The most distinctive residue at this site is a methionine that offers its greasy side chain from the face of a β-sheet. It belongs to a DNA-directed DNA polymerase from Rhizobium, possibly just one domain of it, which was the target for a 65-residue minibinder. Every structure and outcome here is a model's prediction, with no experiment behind it.

Target: MAELRGIPCIEIQDVEPTRKGMAVTRSAGSPMTSLAFLQQAITAHATMAAEKLRRHGLVASHMTVFFHTNVFNNTPRDSSSRTAKLSPPSNSTMALVQTALRCAQKAWKGNRERNGFAYTKAGVMLDDLVPEELAPVDLFAHEQAKSA

Starting binder: DEENIFPFEVTKKGRKVAQEHVMEASDRIDKVKATPKSKKEKQKEINKILKEFRKDYRKELKKLQ

Predicted starting complex, target first:
Amino acid sequence: MAELRGIPCIEIQDVEPTRKGMAVTRSAGSPMTSLAFLQQAITAHATMAAEKLRRHGLVASHMTVFFHTNVFNNTPRDSSSRTAKLSPPSNSTMALVQTALRCAQKAWKGNRERNGFAYTKAGVMLDDLVPEELAPVDLFAHEQAKSA
Amino acid sequence: DEENIFPFEVTKKGRKVAQEHVMEASDRIDKVKATPKSKKEKQKEINKILKEFRKDYRKELKKLQ
Repeated sequence: MAELRGIPCIEIQDVEPTRKGMAVTRSAGSPMTSLAFLQQAITAHATMAAEKLRRHGLVASHMTVFFHTNVFNNTPRDSSSRTAKLSPPSNSTMALVQTALRCAQKAWKGNRERNGFAYTKAGVMLDDLVPEELAPVDLFAHEQAKSA
Repeated sequence: DEENIFPFEVTKKGRKVAQEHVMEASDRIDKVKATPKSKKEKQKEINKILKEFRKDYRKELKKLQ
């Protein structure tokens, strides 16, 4: 069936390769009006994401933190995000939380604990997910040295 | 809790679109969770939302190519 639609649909476009990703989000029970409150929610999300990566034997190379206001309120609107690379790729709770907190701080508008926005939702997106067995270079280096 | 976990495909160009679709699906899921329905009925509606999210997001991702 797919071949009846055309062979060139797969290879003739300048197509960016897709990567596996996942996102963890939750609405806040009350508006997140401070960086600390946002970072508390982001910590919970990054912790869940790390546990999910470990359960599936994956590591992540990129993380995006994003948060936004409700678009239907008559209140100030904002939508903010920040992407960071995890070097090395990781599924560690500490590594993911530290990266997520830094992303939230860097994406935060203003230099005060409160910035005039009431965010209603926050999320953490991970991408460039790869199997963990491809990440530990030192383990493979030792094994190659032994067999040589 | 694994609520609002969305495995999906992503590209560099598609990160912002992915965020938007995830947030919309998450809002819909949170509304279902707030209704006075049984856990089984809520999960059925949530599964429908997730299926629609994957369909709509994949269509949008193809347009970005």

The binder began with its strand paired along target residues R19 to T25, and its first helix lying across target F66, H68, K121 and that methionine, M125. Each candidate changed the running best, so any residue being replaced is the binder's.

## Candidate 1: E3→F

With E3→F, the binder was predicted to hold the target more tightly. The glutamate, in a loop ahead of the strand, had only grazed target T25. The phenylalanine packed against T25 and made a backbone hydrogen bond to it, probably extending the strand pairing. The change was kept.

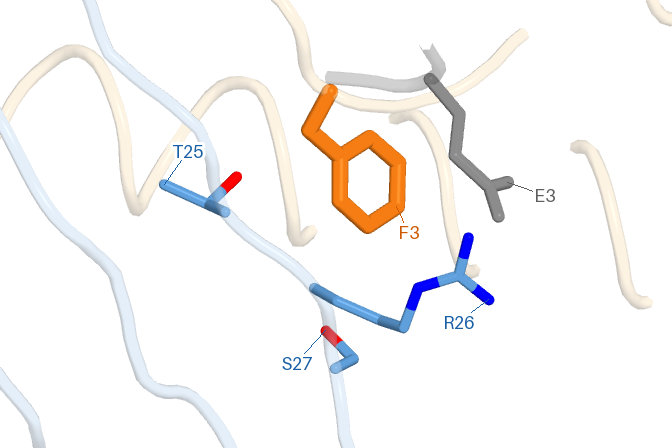
E3→F near target T25, R26 and S27, with the old side chain gray, the new one orange and target residues blue. Each close-up shows one of several predicted models, with close polar atoms joined by dashes; only those that persist from model to model count as bonds in the text.

## Candidate 2: N4→L and R15→K

Versus the running best, N4→L with R15→K was predicted to bind worse. L4 gained a backbone hydrogen bond to target T25, while binder F3 lost its own. In the first helix, R15 had touched target H62, T83 and M125 and formed salt bridges with D127 and D128; lysine kept only D127. Losing arginine's broad reach may have hurt, though neither change was tried alone.

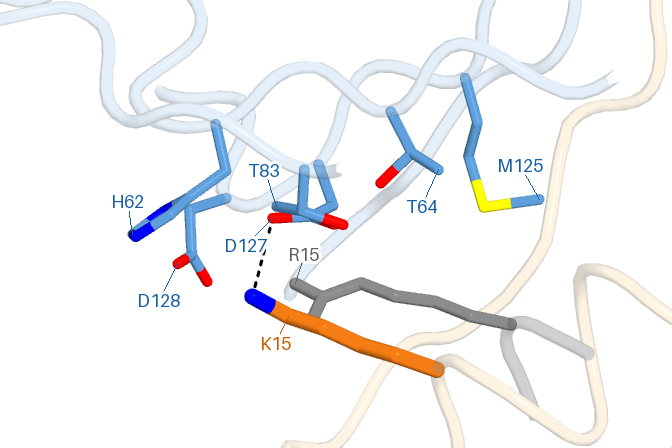
R15→K beside target H62, T83, M125, D127 and D128.

## Candidate 3: M23→R

Under M23→R, the modelled interface became much weaker. The methionine had rested on target F66, F67, H68 and K121, and the variant could not be placed reliably. A positive charge plausibly suited neither the aromatic patch nor the nearby lysine.

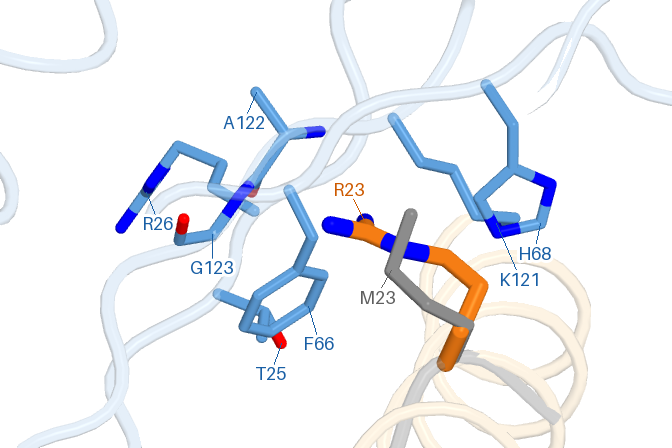
M23→R laid onto the earlier pose, near target F66, H68 and K121.

## Candidate 4: V10→S

V10→S gave tighter predicted binding. At the end of the strand, valine had paired with target R19 and leaned on G21, M125 and D127. Serine instead hydrogen-bonded to target D127 and the D128 backbone, suggesting that a small hydroxyl suited this polar edge. It was carried forward.

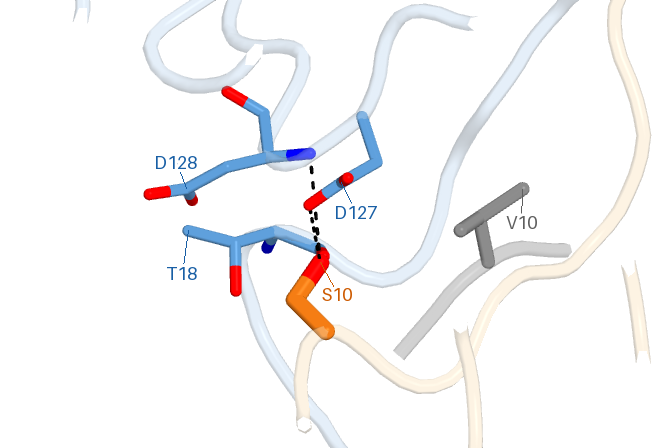
V10→S near target T18, D127 and D128, with the old binder laid onto the new pose.

## Candidate 5: A18→D and D27→Y

Against the running best, A18→D with D27→Y was expected to bind worse. In the first helix, A18 had packed on target M125, whereas aspartate put a like charge near D127. Y27 reached target F72 but gave up the salt bridge to K121, and the pose moved. Either change could have been responsible.

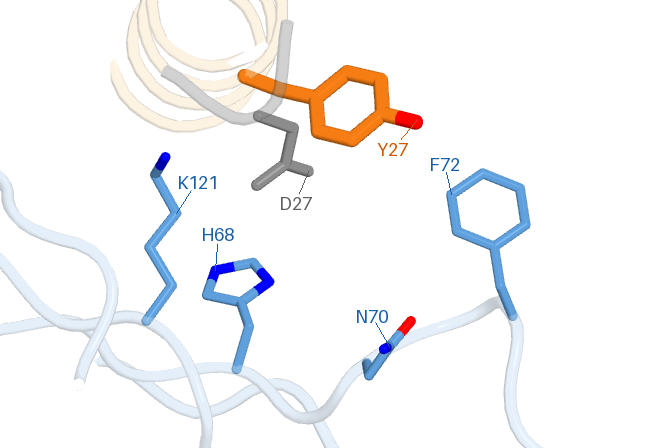
D27→Y among target H68, N70, F72 and K121.

## Candidate 6: D30→Q

D30→Q made the computed interface much weaker. This helix aspartate had a hydrogen bond to target S27 and a salt bridge to K121. Glutamine still touched S27 and hydrogen-bonded to K121, so the missing charge was the likely cost.

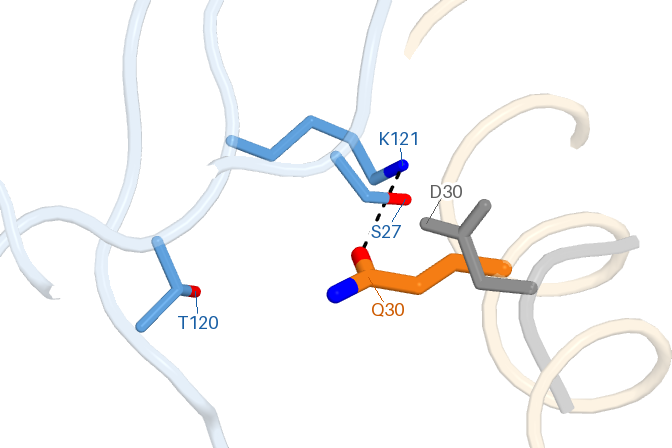
D30→Q beside target S27, T120 and K121.

## Candidate 7: N4→W and F8→H

Carrying N4→W and F8→H, the binder was predicted to attach more loosely. W4 traded a hydrogen bond with target K52 for contacts with A23 and T25, and the pose shifted. H8 kept the phenylalanine's packing on target K20, G21, M125 and D127 and added a hydrogen bond to D127. These contacts did not explain the decline.

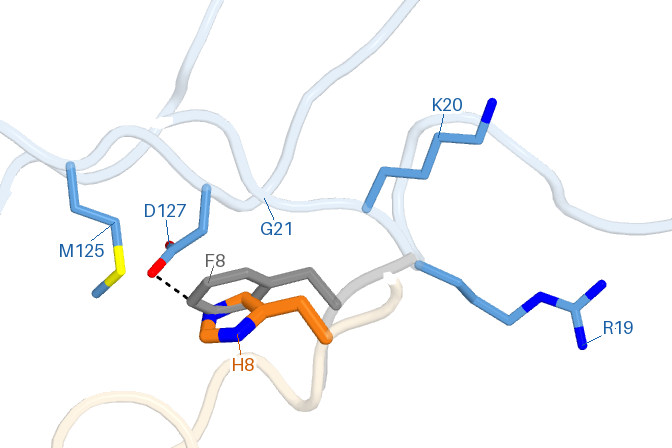
F8→H near target K20, G21, M125 and D127.

## Candidate 8: F8→A

Compared with the running best, F8→A was predicted to bind far worse. Alanine preserved the backbone bond to target R19 and the contact with K20, but lost G21, M125 and D127. Glycine leaves an open spot on a sheet, which the ring had presumably filled.

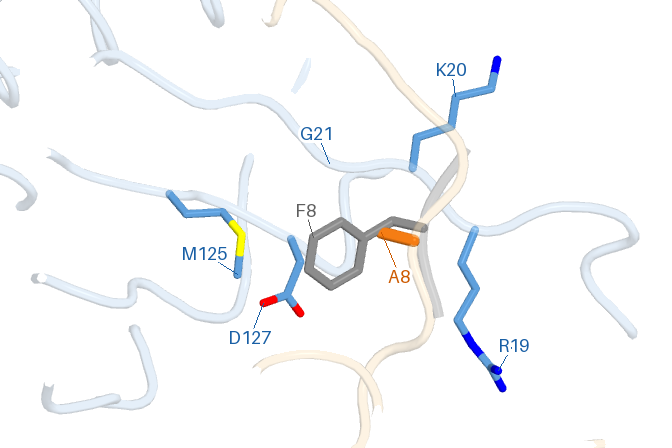
F8→A beside target R19, K20, G21, M125 and D127.

## Candidate 9: F8→Y

Under F8→Y, the predicted interface weakened sharply. Tyrosine still touched target M125 and hydrogen-bonded to D127, but it left K20 and G21 for R19, and neighbouring backbone bonds rearranged. The extra hydroxyl apparently kept the ring from seating over the glycine.

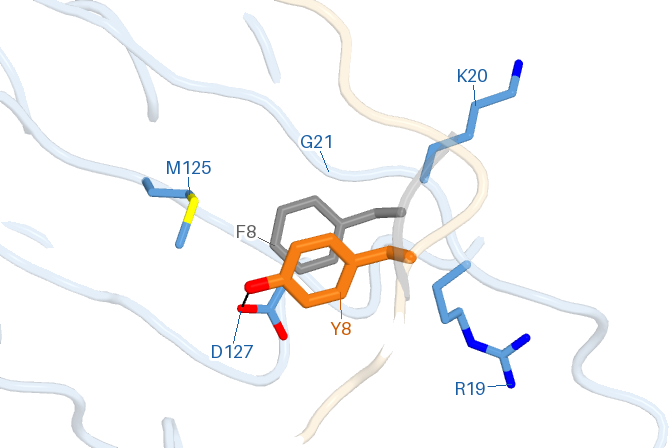
F8→Y among target R19, K20, G21, M125 and D127.

## Candidate 10: Q19→W

Q19→W loosened predicted binding. This helix glutamine had packed on target F66, and tryptophan added S81 and M125. However, binder I5 lost target M22, and binder S26 lost a hydrogen bond to target K121. The bulky ring may have disturbed the fit elsewhere.

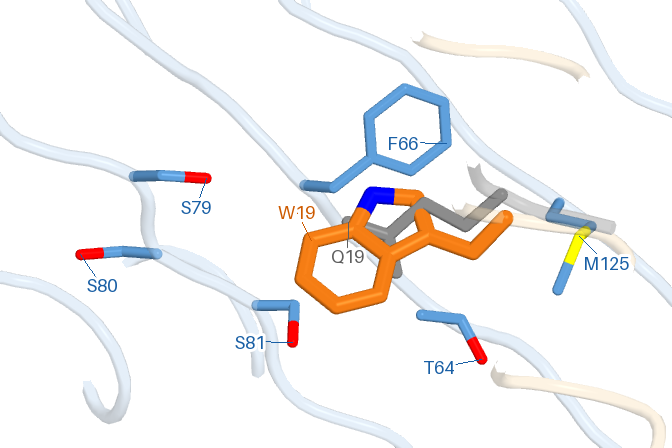
Q19→W near target F66, S81 and M125.

## Candidate 11: F8→Y and M23→Y

Relative to the running best, F8→Y with M23→Y was computed to bind far worse. F8 had covered target G21 and M125, and M23 had lain on target F66 and H68; with two tyrosines, no dependable pose emerged. Since F8→Y alone had been costly, this said little about M23→Y.

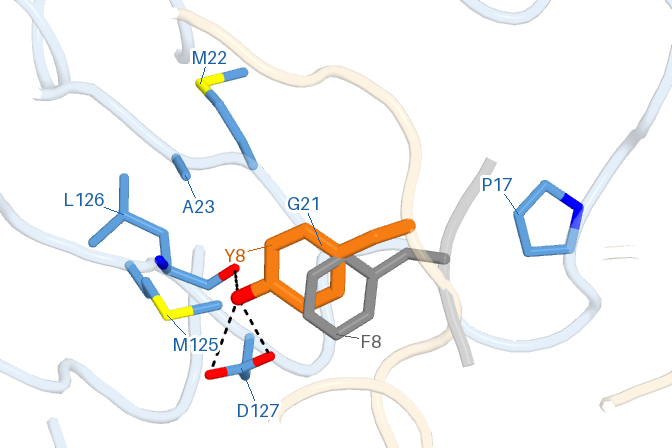
F8→Y near target G21, M22, M125 and D127.

## Candidate 12: P7→M and R54→Q

With P7→M and R54→Q, the modelled interface became stronger. Proline had only brushed target R19, while methionine packed on M22 and restored a backbone NH to the strand. The pose shifted, moving binder F3 from target A23 onto V24 and R26. Position 54, in the second helix, made no lasting contact either way. That makes M7 the likelier contributor, but it was never isolated. Both changes were kept.

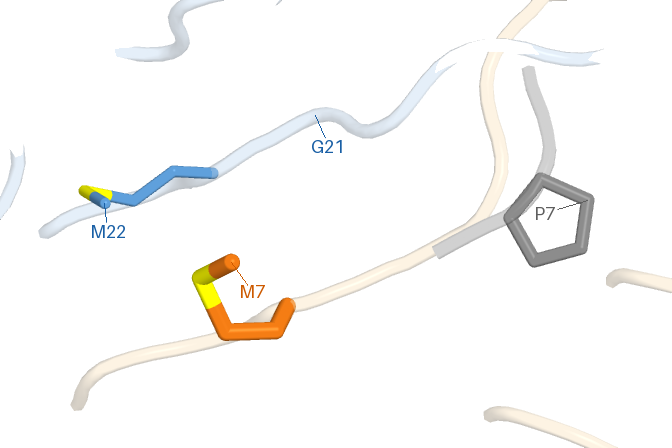
P7→M beside target G21 and M22, with the old binder laid onto the new pose.

## Candidate 13: E9→A

E9→A was predicted to loosen binding greatly. The strand glutamate had only skimmed target T18 and R19, and alanine made no consistent contact. The pose moved, and binder F3 slipped from target V24 and R26 back to A23. Position 9's own contacts did not account for so large an effect.

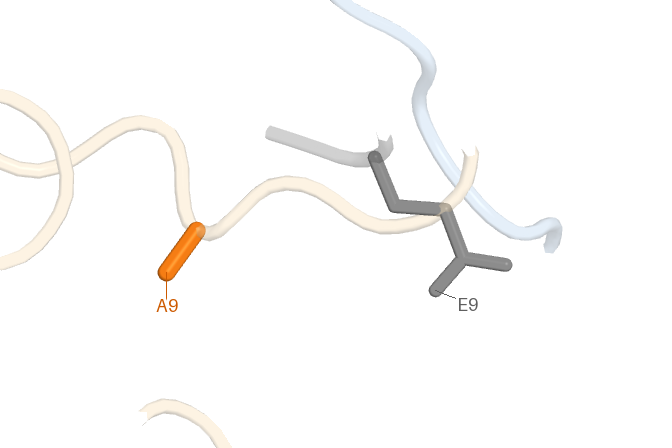
E9→A with the old binder laid onto the new pose, and no target residue close enough to draw.

## Candidate 14: F3→I and R15→A

Versus the running best, F3→I with R15→A was expected to bind much worse. F3 had spanned target V24, R26, A44, H45 and M48, and isoleucine missed A44 and H45. A15 gave up target H62, T83 and the D127 salt bridge, and the pose shifted. Both losses may have mattered.

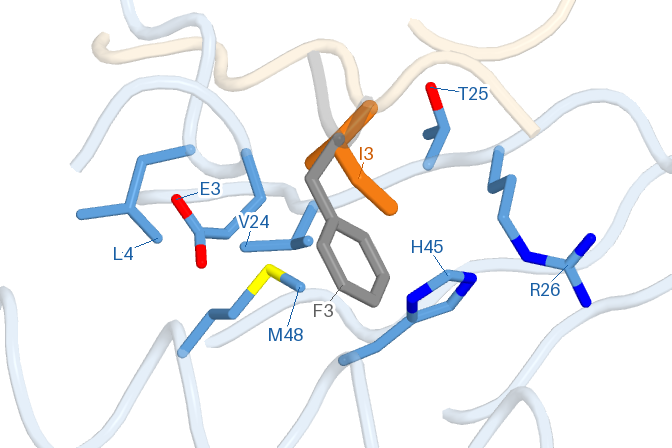
F3→I near target V24, R26, H45 and M48.

## Candidate 15: R58→K

Under R58→K, the predicted interface was neither clearly stronger nor weaker. Neither side chain made steady target contact from the second helix, and the charge was conserved. The running best kept its arginine.

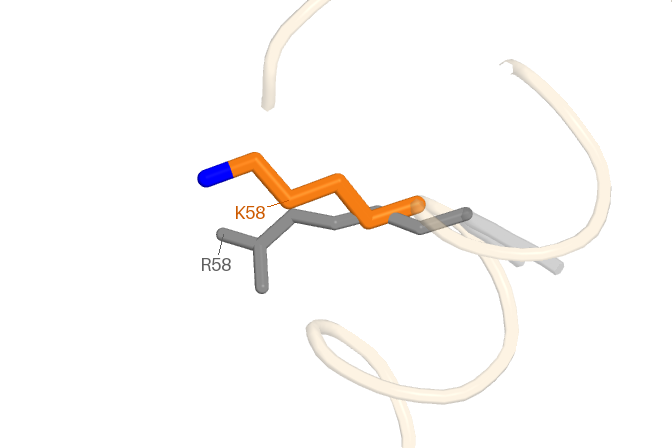
R58→K, with no target residue near enough to be drawn.

## Candidate 16: F3→V

With F3→V, the binder was predicted to hold on more loosely. Like isoleucine, valine kept target V24, R26 and M48 but lost A44 and H45. It was probably too short to span the gap between the target's strand and helix.

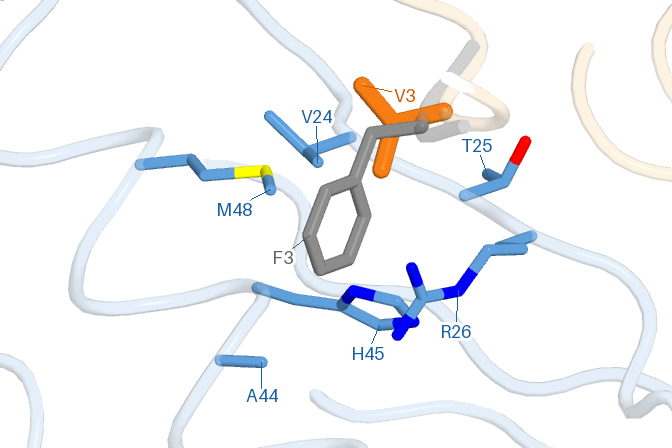
F3→V among target V24, R26, A44, H45 and M48.

## Candidate 17: S10→R and R15→Q

Set against the running best, S10→R with R15→Q was predicted to bind far worse. S10 had by then been hydrogen-bonding to the target backbone at R19 and K20; arginine kept only the strand pairing there and formed a salt bridge to D127. Q15 exchanged its own D127 salt bridge and packing on H62 and T83 for hydrogen bonds to target T64, T83 and D127. Relocating the charge apparently did not make up for those losses.

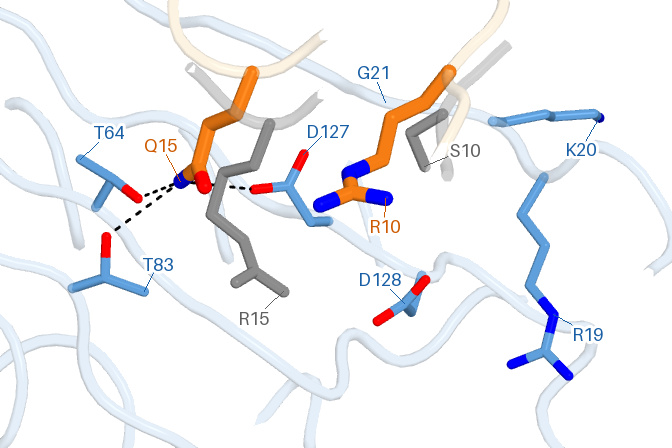
S10→R and R15→Q near target R19, K20, T64, T83 and D127.

## Candidate 18: F3→M

F3→M left the computed interface weaker. Methionine touched the same target residues as phenylalanine, so lost contacts were no explanation. A flat, rigid ring may simply fit better than a flexible chain.

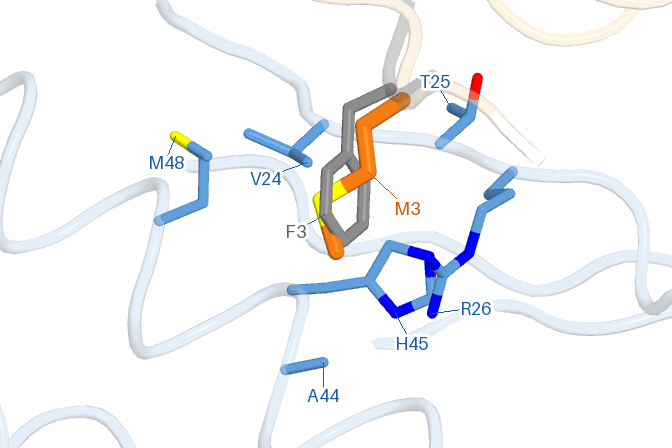
F3→M among target V24, R26, A44, H45 and M48.

## Candidate 19: V22→H

V22→H gave far looser predicted binding. Valine had sat against target A23 from the first helix, and the histidine variant yielded no trustworthy pose. A larger, polar ring probably did not fit this small nonpolar contact.

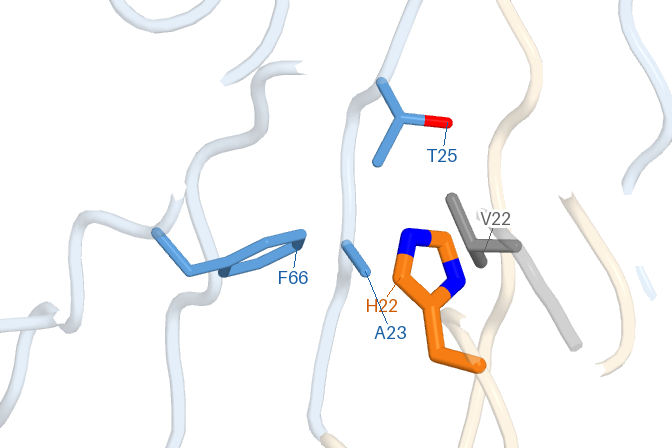
V22→H beside target A23, T25 and F66.

## What this target wants

The overall best was candidate 12, carrying E3→F, P7→M, V10→S and R54→Q. It was predicted to bind far better than the starting design, with a confidently modelled interface.

Final binder: DEFNIFMFESTKKGRKVAQEHVMEASDRIDKVKATPKSKKEKQKEINKILKEFQKDYRKELKKLQ

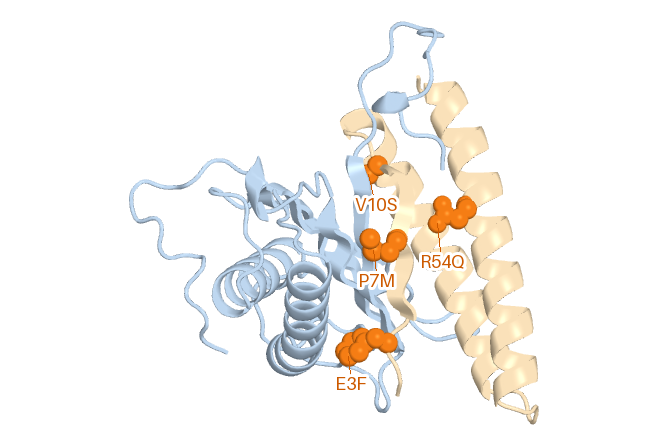
The final complex, with the target pale blue, the binder pale orange and side chains that differ from the start as orange spheres.

The predictions favored a binder strand paired along target R19 to T25 and anchored by two phenylalanines: F3 between target V24, R26 and the helix bearing H45 and M48, and F8 over target G21 and M125. They also favored a small polar residue at binder position 10, keeping E9 and, less certainly, methionine at 7 against target M22.

Along the first helix, they favored compact, nonpolar V22 on target A23, M23 on target F66 and H68, and a negative charge at position 30 facing target K121. Binder R15, paired with target D127, also looked worth keeping, as did A18 and D27, though these were only changed alongside other residues.

By the same predictions, the things to avoid were shorter or more flexible side chains at binder position 3, shrinking F8 or adding a hydroxyl to it, bulky rings at 19 or 22, arginine at 23, and neutralising D30.